Researcher: The target is glutathione S-transferase from Phaedon, with this sequence: MAAPKLYASHTSPCARAVEMCAEAIGLKLEVVYFDLNSDEDYFRSELLKINPKHTVPTLDDNGFILWDSHAILIYLVEKYGKNSSLYPKDIESKALVNQRLFFDGSDLFARHLGVVNLLFYGGATGVTEKDIKFVAENYDIVEHFLQGGKFIAGNEVTIADISIWCSMTNISVYSPVDFEKFPNIKAWYKRMEALPYAHFNILGGKLFEEVMAKYIKK

The starting minibinder is: SDEILELLAEIEEIIEGLDEKDREIGRELLKSQIEAKTRRKDTPESRLEALRRALIFVKEFAEWLAAQQ

This is the structural model for those sequences.
Amino acid sequence: MAAPKLYASHTSPCARAVEMCAEAIGLKLEVVYFDLNSDEDYFRSELLKINPKHTVPTLDDNGFILWDSHAILIYLVEKYGKNSSLYPKDIESKALVNQRLFFDGSDLFARHLGVVNLLFYGGATGVTEKDIKFVAENYDIVEHFLQGGKFIAGNEVTIADISIWCSMTNISVYSPVDFEKFPNIKAWYKRMEALPYAHFNILGGKLFEEVMAKYIKK
Amino acid sequence: SDEILELLAEIEEIIEGLDEKDREIGRELLKSQIEAKTRRKDTPESRLEALRRALIFVKEFAEWLAAQQ
Repeated sequence: MAAPKLYASHTSPCARAVEMCAEAIGLKLEVVYFDLNSDEDYFRSELLKINPKHTVPTLDDNGFILWDSHAILIYLVEKYGKNSSLYPKDIESKALVNQRLFFDGSDLFARHLGVVNLLFYGGATGVTEKDIKFVAENYDIVEHFLQGGKFIAGNEVTIADISIWCSMTNISVYSPVDFEKFPNIKAWYKRMEALPYAHFNILGGKLFEEVMAKYIKK
Repeated sequence: SDEILELLAEIEEIIEGLDEKDREIGRELLKSQIEAKTRRKDTPESRLEALRRALIFVKEFAEWLAAQQ
């Protein structure tokens, strides 16, 4: 039996979320890393061979090709997770996890992608005040989610926590979280950073900070 | 002297300072950066860039492990 293959990048929050999830459920992945910031044309041509969107993460589970990190997260927990609470079976808990995965995809990550696409590919030379405010509006919503428990969808870690934390890690590089205004996010960051698999996101976030340094003027 | 050899020595020193299970993670971080930067072409420049990134990774990993205390 071959380990599932993941096409990934350290600066992709979506790819880091898949790596965290796999580690959390004890699943070993064969990871193929790309550097999205130094060879755009090369990594696009390689990814296009298996994924018409040419994006990371892309999973190849012994011939089953799947992209979109949220789909990959659900698939890995259900197939390999051995009844893990990362994706709960209770219908109401699962519904909240799904809701918050969709929030991440449509509001957090999509806004982040819009900002970085202009910087990396669209000729923008810096992050604007409007960009910062646009992505920061979602911090109020995340703070609200955390009023209901220690984690995004309750009192146990789920794939919603992993996904949102990774997206916010990249976003916070150019739109820092005001921890005085958002004490629930502050406490939640400490909980996420203490996870045994947190290093995937912490290290990738640090690398993304270095990539972004030239776009964040002093 | 040879900057590649100096970076490798520094990375190896940090990795060897970790507990046994954490060394495996450190070596995977190093391997992943080399693979990412040299996949298209393996030149002294791409290797040097890979090692500079790997040093950042292993330093941050070691600091994160220390902060878990």

Modeller: All structures and outcomes here are predictions from a structural model, plausible but not verified by measurement.

Researcher: The first step is F61→I in the binder. How does it fare against the target compared with the starting design?

Modeller: It is predicted to fare worse. F61, in the binder's third helix, rests against the target's H199 and L203. With isoleucine, the model finds no reliable bound arrangement. Both side chains are hydrophobic, so the ring's breadth may be what matters. The starting design remains the working design.

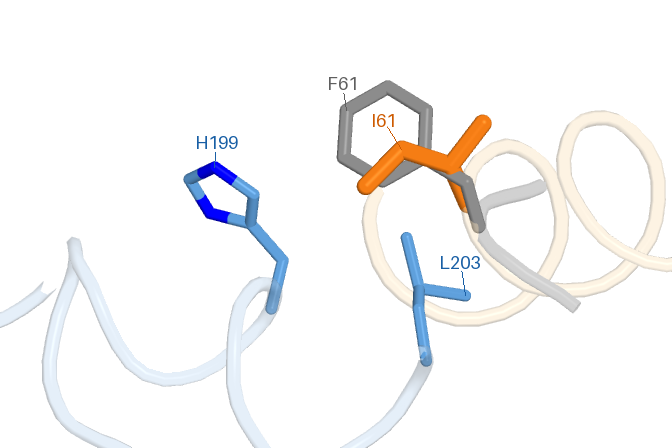
F61→I beside the target's H199 and L203, with the old side chain in gray, the new one in orange and target residues in blue. In every panel, a dashed line is a polar contact in that particular model; the text follows the consensus of the predictions, so the two can differ.

Researcher: Would R40→K make a stronger or a weaker candidate?

Modeller: Neither; it is predicted to be about equivalent. From a binder loop, R40 lies against the target's D39 and Y42 and forms a salt bridge with D39. Lysine, also long and positive, preserves all of this. The working design keeps arginine.

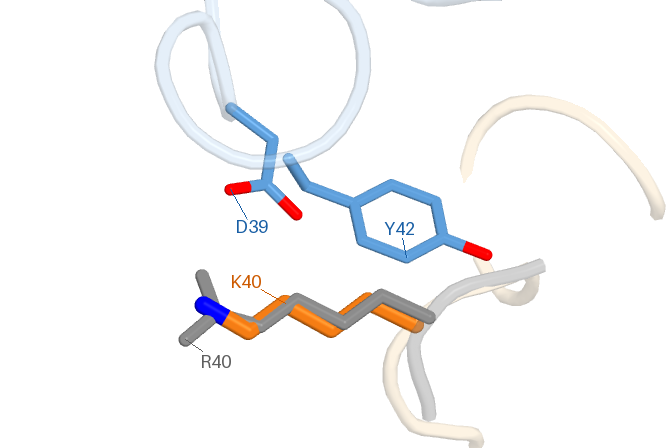
R40→K with the target's D39 and Y42.

Researcher: Does F61→A/Q68→V reduce binding?

Modeller: Yes, predicted binding falls, and the binder's placement becomes uncertain. Alanine removes the ring that covers the target's H199 and L203. Valine cannot make the hydrogen bond that Q68, near the end of the third helix, gives to the backbone of the target's A194. Either loss could be responsible, and neither replacement is kept.

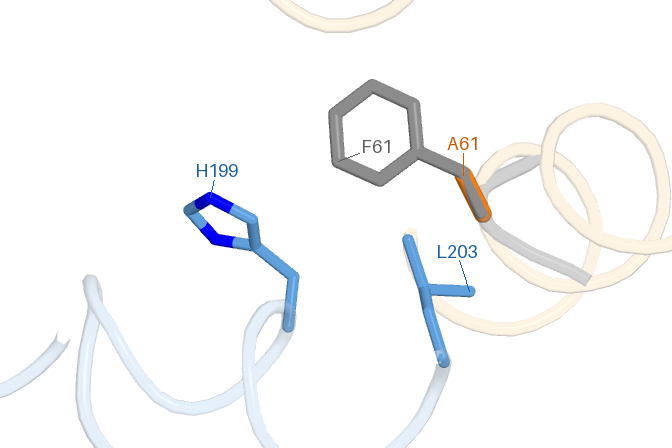
F61→A near the target's H199 and L203, with the variant overlaid on the earlier design's pose.

Researcher: Is W64→E predicted to improve on the working design?

Modeller: No, it is a setback, with no dependable docking. W64, in the third helix, hydrogen-bonds to the backbone of the target's E193 and nestles against A198, H199 and I202. Glutamate lacks both the broad ring and its hydrogen-bond donor, and probably puts a charge on a largely nonpolar patch. Tryptophan stays.

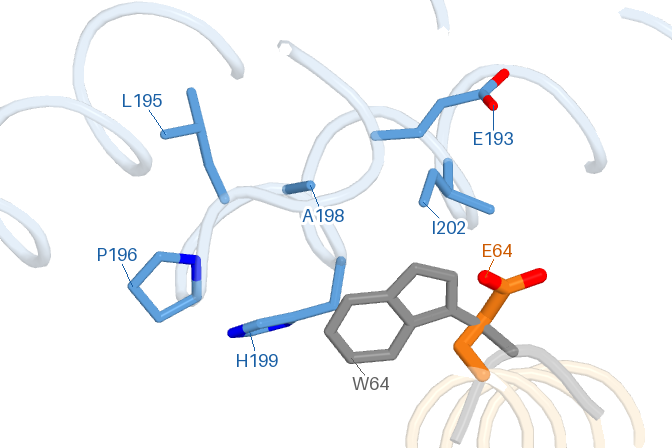
W64→E among the target's E193, A198, H199 and I202.

Researcher: Does F61→K make the binder bind better?

Modeller: No, it is expected to bind worse, and again no clear complex emerges. Lysine has the length to reach the target's H199 and L203, but a flexible, charged chain is presumably a poor substitute for a flat hydrophobic face. F61 remains.

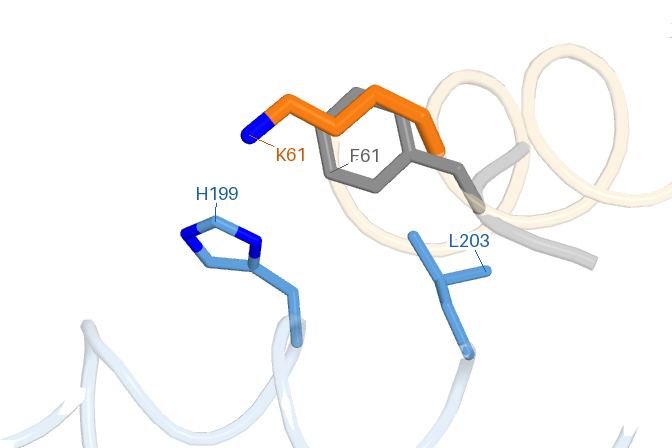
F61→K next to the target's H199 and L203.

Researcher: I only have budget for variants that improve binding. Does K37→I qualify?

Modeller: It doesn't; computed binding goes down. K37, in the binder's second helix, lies along D35 in a target loop and forms a salt bridge with it. Isoleucine cannot pair with that acid, which may be why the model no longer places the binder with any certainty. Lysine is retained.

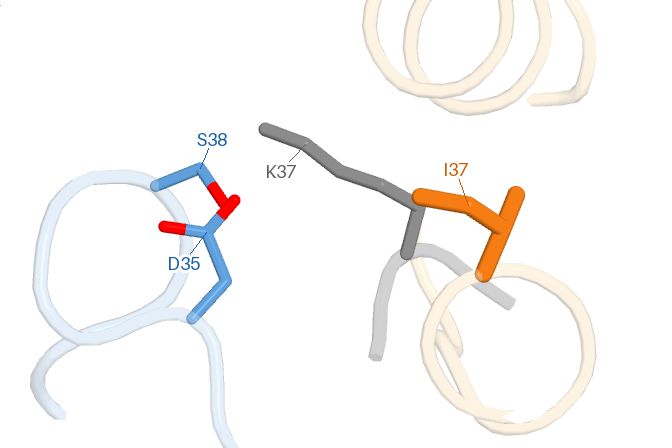
K37→I near the target's D35 and S38, with the variant superimposed on the earlier design's pose.

Researcher: How does L18→E compare with the working design?

Modeller: It fares worse in the prediction, leaving the binding arrangement unresolved. L18 sits in a binder loop and has no consistent contact with the target, so the contacts don't explain this. Leucine might support the binder's own fold, but that is a guess. It stays.

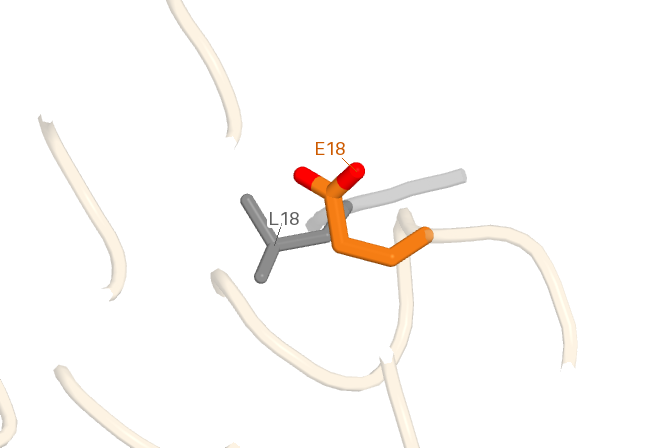
L18→E, with no target residue close enough to be drawn.

Researcher: Is the R40→H variant a stronger or a weaker candidate?

Modeller: Stronger, the model suggests. Arginine touches the target's D39 and Y42, whereas histidine in this prediction gives up the D39 salt bridge and keeps the Y42 contact. The charge pair is apparently dispensable, and a compact ring may sit better against tyrosine than a long, flexible chain does. H40 enters the working design.

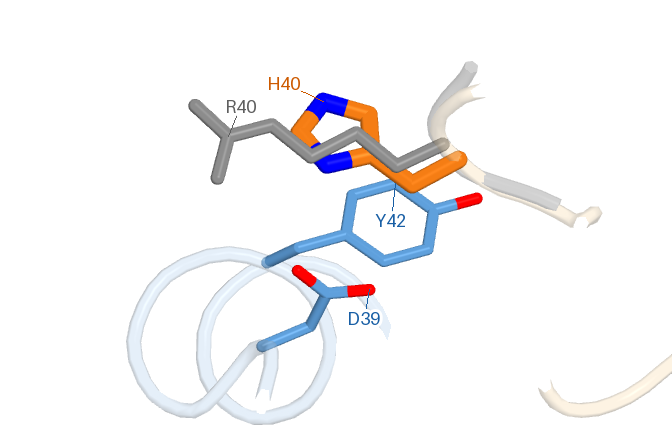
R40→H alongside the target's D39 and Y42.

Researcher: Does F57→Y reduce binding?

Modeller: Yes, modelled binding drops. F57, in the third helix, touches the target's H10, L203 and L207. Tyrosine keeps all three contacts and adds a hydrogen bond to H10. An extra bond is no guarantee of a gain: the hydroxyl may crowd the site or be costly to bury near two leucines. It is not adopted.

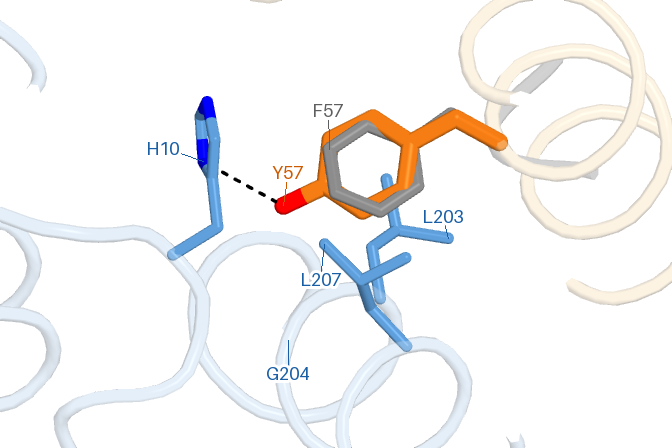
F57→Y with the target's H10, L203 and L207.

Researcher: Does the model count E60→D as an improvement?

Modeller: No, it predicts a large decline and cannot settle on a bound position. E60, in the third helix, lies against the target's K206. Aspartate has the same charge but is one carbon shorter and less favorable in a helix, so lost reach or helix stability could be the cause. Glutamate stays.

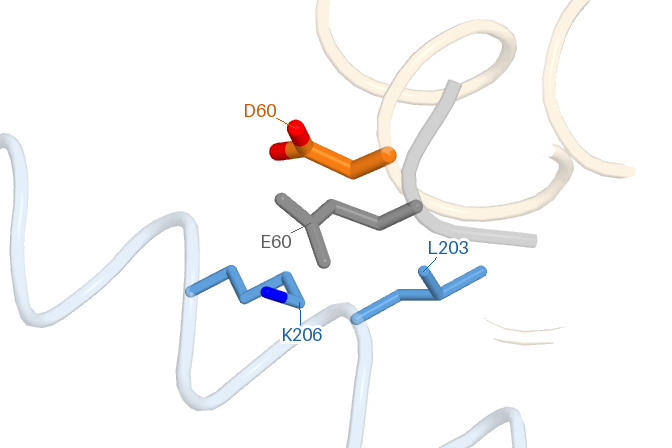
E60→D near the target's L203 and K206.

Researcher: Does W64→H give better binding?

Modeller: No, predicted binding is worse, and the docking is unreliable. In the working design, tryptophan covers the target's H199 and I202 while bonding to the E193 backbone. Histidine can also donate a hydrogen bond, but its smaller, more polar ring probably cannot do both jobs. As with glutamate, the replacement is dropped.

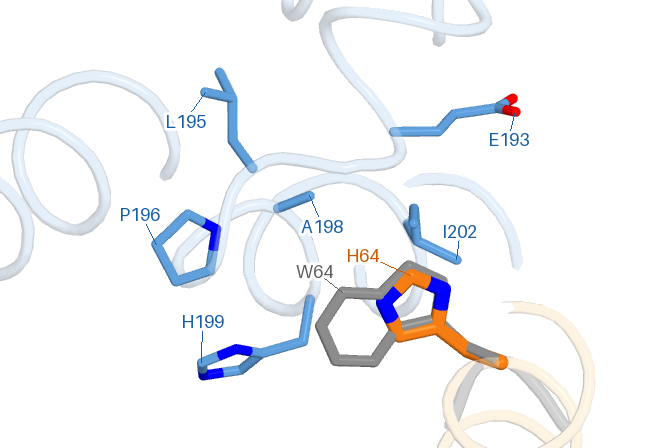
W64→H beside the target's E193, H199 and I202.

Researcher: If I can only afford variants that improve binding, does L29→V qualify?

Modeller: It doesn't; expected binding falls sharply, with no trustworthy complex. L29, in the second helix, touches the target's L203. Valine is shorter and branches next to the backbone, which might disturb the local fit, but that one contact doesn't establish why the drop is so large. Valine is not kept.

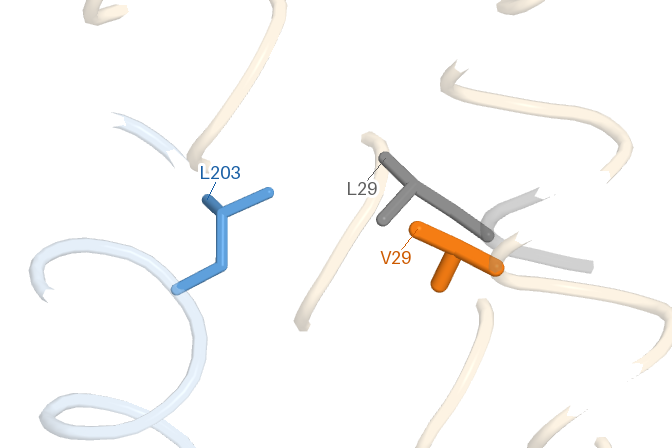
L29→V facing the target's L203.

Researcher: How does F57→V fare against the working design?

Modeller: Far better, by prediction. Valine gives up phenylalanine's contact with the target's H10 but still meets L203 and L207. Elsewhere, the binder's E60 gains contact with L203, while its R53 loses a salt bridge to the target's E210. Given the tyrosine result, this site seems to prefer less bulk, perhaps letting the helix settle closer. V57 is carried forward.

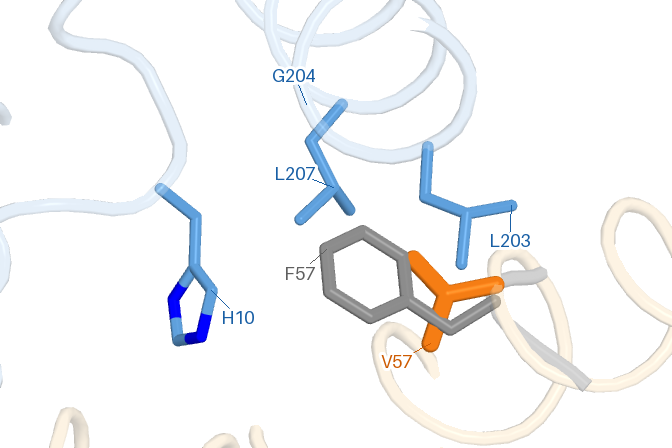
F57→V among the target's H10, L203 and L207.

Researcher: Would K37→R be stronger or weaker as a candidate?

Modeller: Weaker, according to the model, although arginine keeps lysine's contact and salt bridge with the target's D35. The binder's I56 gains contact with the target's K206, while its R39 loses contact with F34. The bulkier charged group may shift the fit, suggesting that charge alone is not enough here. K37 stays.

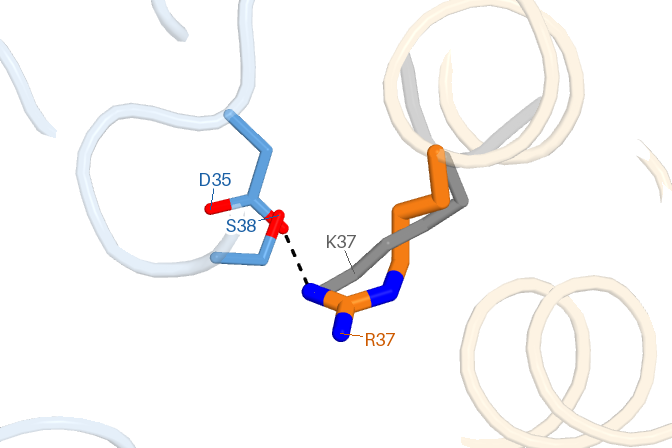
K37→R with the target's D35 and S38.

Researcher: Does R39→H in the binder reduce binding?

Modeller: Yes, by a large predicted margin. R39, in the second helix, hydrogen-bonds to the backbone of the target's Y33 and rests against F34 and Y42. Histidine makes the same contacts, so they don't account for the loss. Arginine's length or positive charge may suit these aromatic neighbors better, and it remains in place.

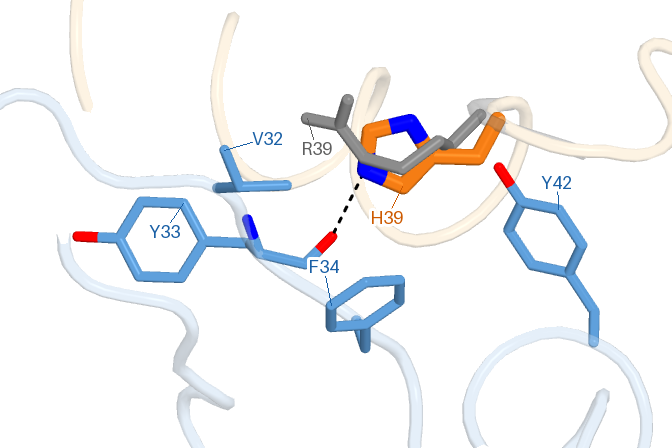
R39→H beside the target's Y33, F34 and Y42.

Researcher: Is F61→V predicted to be an improvement on the working design?

Modeller: No, it is much worse, without a credible bound arrangement. Like isoleucine, valine probably cannot span the target's H199 and L203 as phenylalanine does. The same replacement that helps at position 57, one helical turn away, hurts here. F61 is kept.

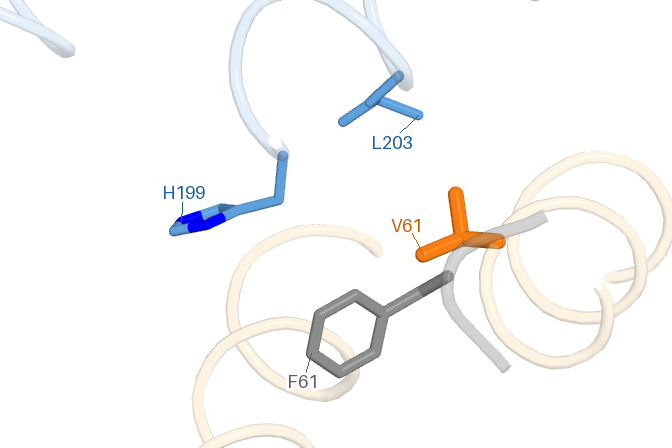
F61→V near the target's H199 and L203.

Researcher: Does Q33→M/H40→Y make the binder bind better?

Modeller: No, it is predicted to bind worse. In the binder's second helix, methionine trades Q33's hydrogen bond to the target's H10 for contact with L207. In the current working design, H40 touches the target's Y42 and also meets and hydrogen-bonds to D39; tyrosine keeps only Y42.

The binder's A36 gains contact with the target's F34, but K37 lies less closely against D35 and E60 loses L203. The lost hydrogen bonds may matter, though the two replacements cannot be judged separately. Neither is kept.

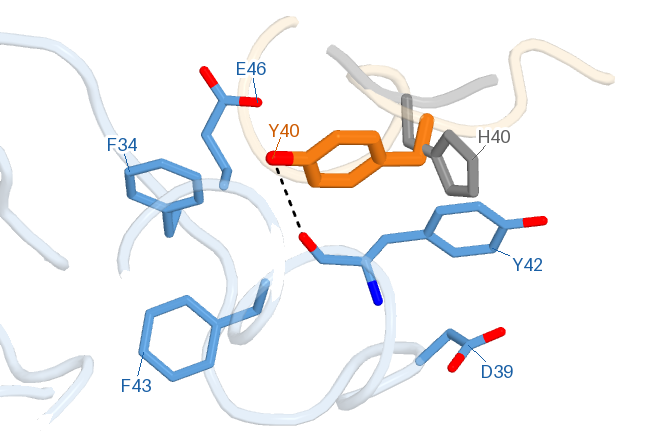
H40→Y with the target's F34, D39 and Y42.

Researcher: My budget covers only gains in binding. Does L29→N/Q68→R qualify?

Modeller: It qualifies; predicted binding goes up. Asparagine only grazes the target's L203, so leucine's close contact there is apparently not essential. Q68 by now has only faint contact with the target's E193 and A194, whereas the longer arginine hydrogen-bonds to the A194 backbone. The binder's Q33 and I56 also gain contact with the target's H10 and K206, respectively. Neither replacement can be credited alone, and both are kept.

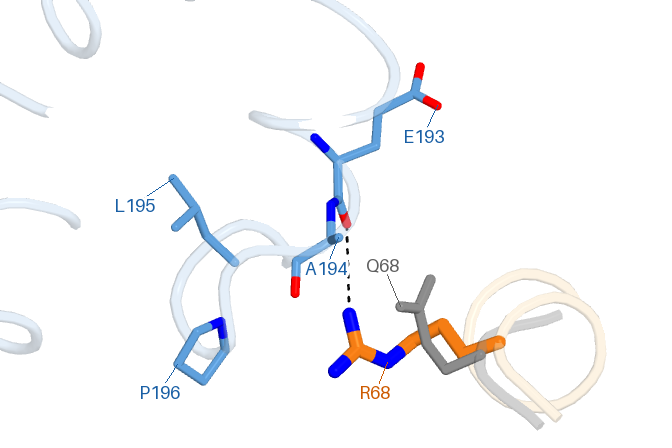
Q68→R by the target's E193 and A194.

Researcher: Which design is best overall?

Modeller: The one carrying L29→N/R40→H/F57→V/Q68→R. It is predicted to be far better than the start, with a confidently modelled interface. Its sequence is: SDEILELLAEIEEIIEGLDEKDREIGRENLKSQIEAKTRHKDTPESRLEALRRALIVVKEFAEWLAARQ

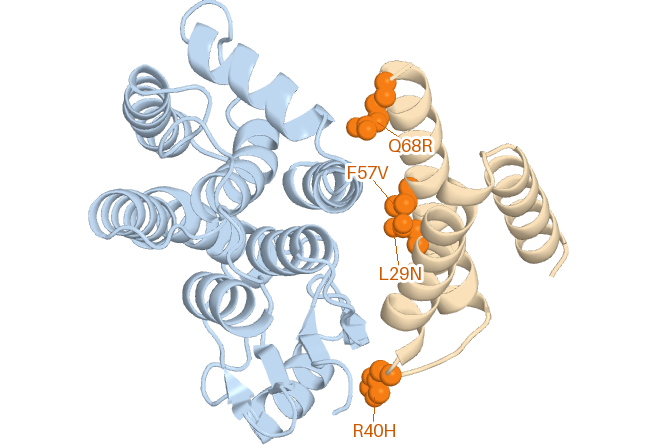
The whole final complex, with the target in pale blue, the binder in pale orange and side chains that differ from the start as orange spheres.

Researcher: What does this target want from a binder?

Modeller: The predictions favor a binder that covers two regions. Against the target's helical surface, they favor a small hydrophobic V57 on L203 and L207, an aromatic F61 across H199 and L203, and W64 covering H199 and I202 while bonding to the E193 backbone. E60 supplies a long side chain reaching L203 and K206. R68 bonds to the A194 backbone, though its benefit is seen only together with N29.

Along the target's strand and loop from V32 to Y42, they favor lysine at binder position 37 to pair with D35, arginine at 39 to meet the Y33 backbone, F34 and Y42, and a compact, polar histidine at 40 against D39 and Y42.

They disfavor smaller or charged substitutes at 61 and 64, bulky rings at 57, aspartate at 60, valine at 29 and glutamate at 18, even though that last position has no steady target contact. Keeping a charge or adding a hydrogen bond is not enough by itself; the side chain's size and shape appear to matter as well.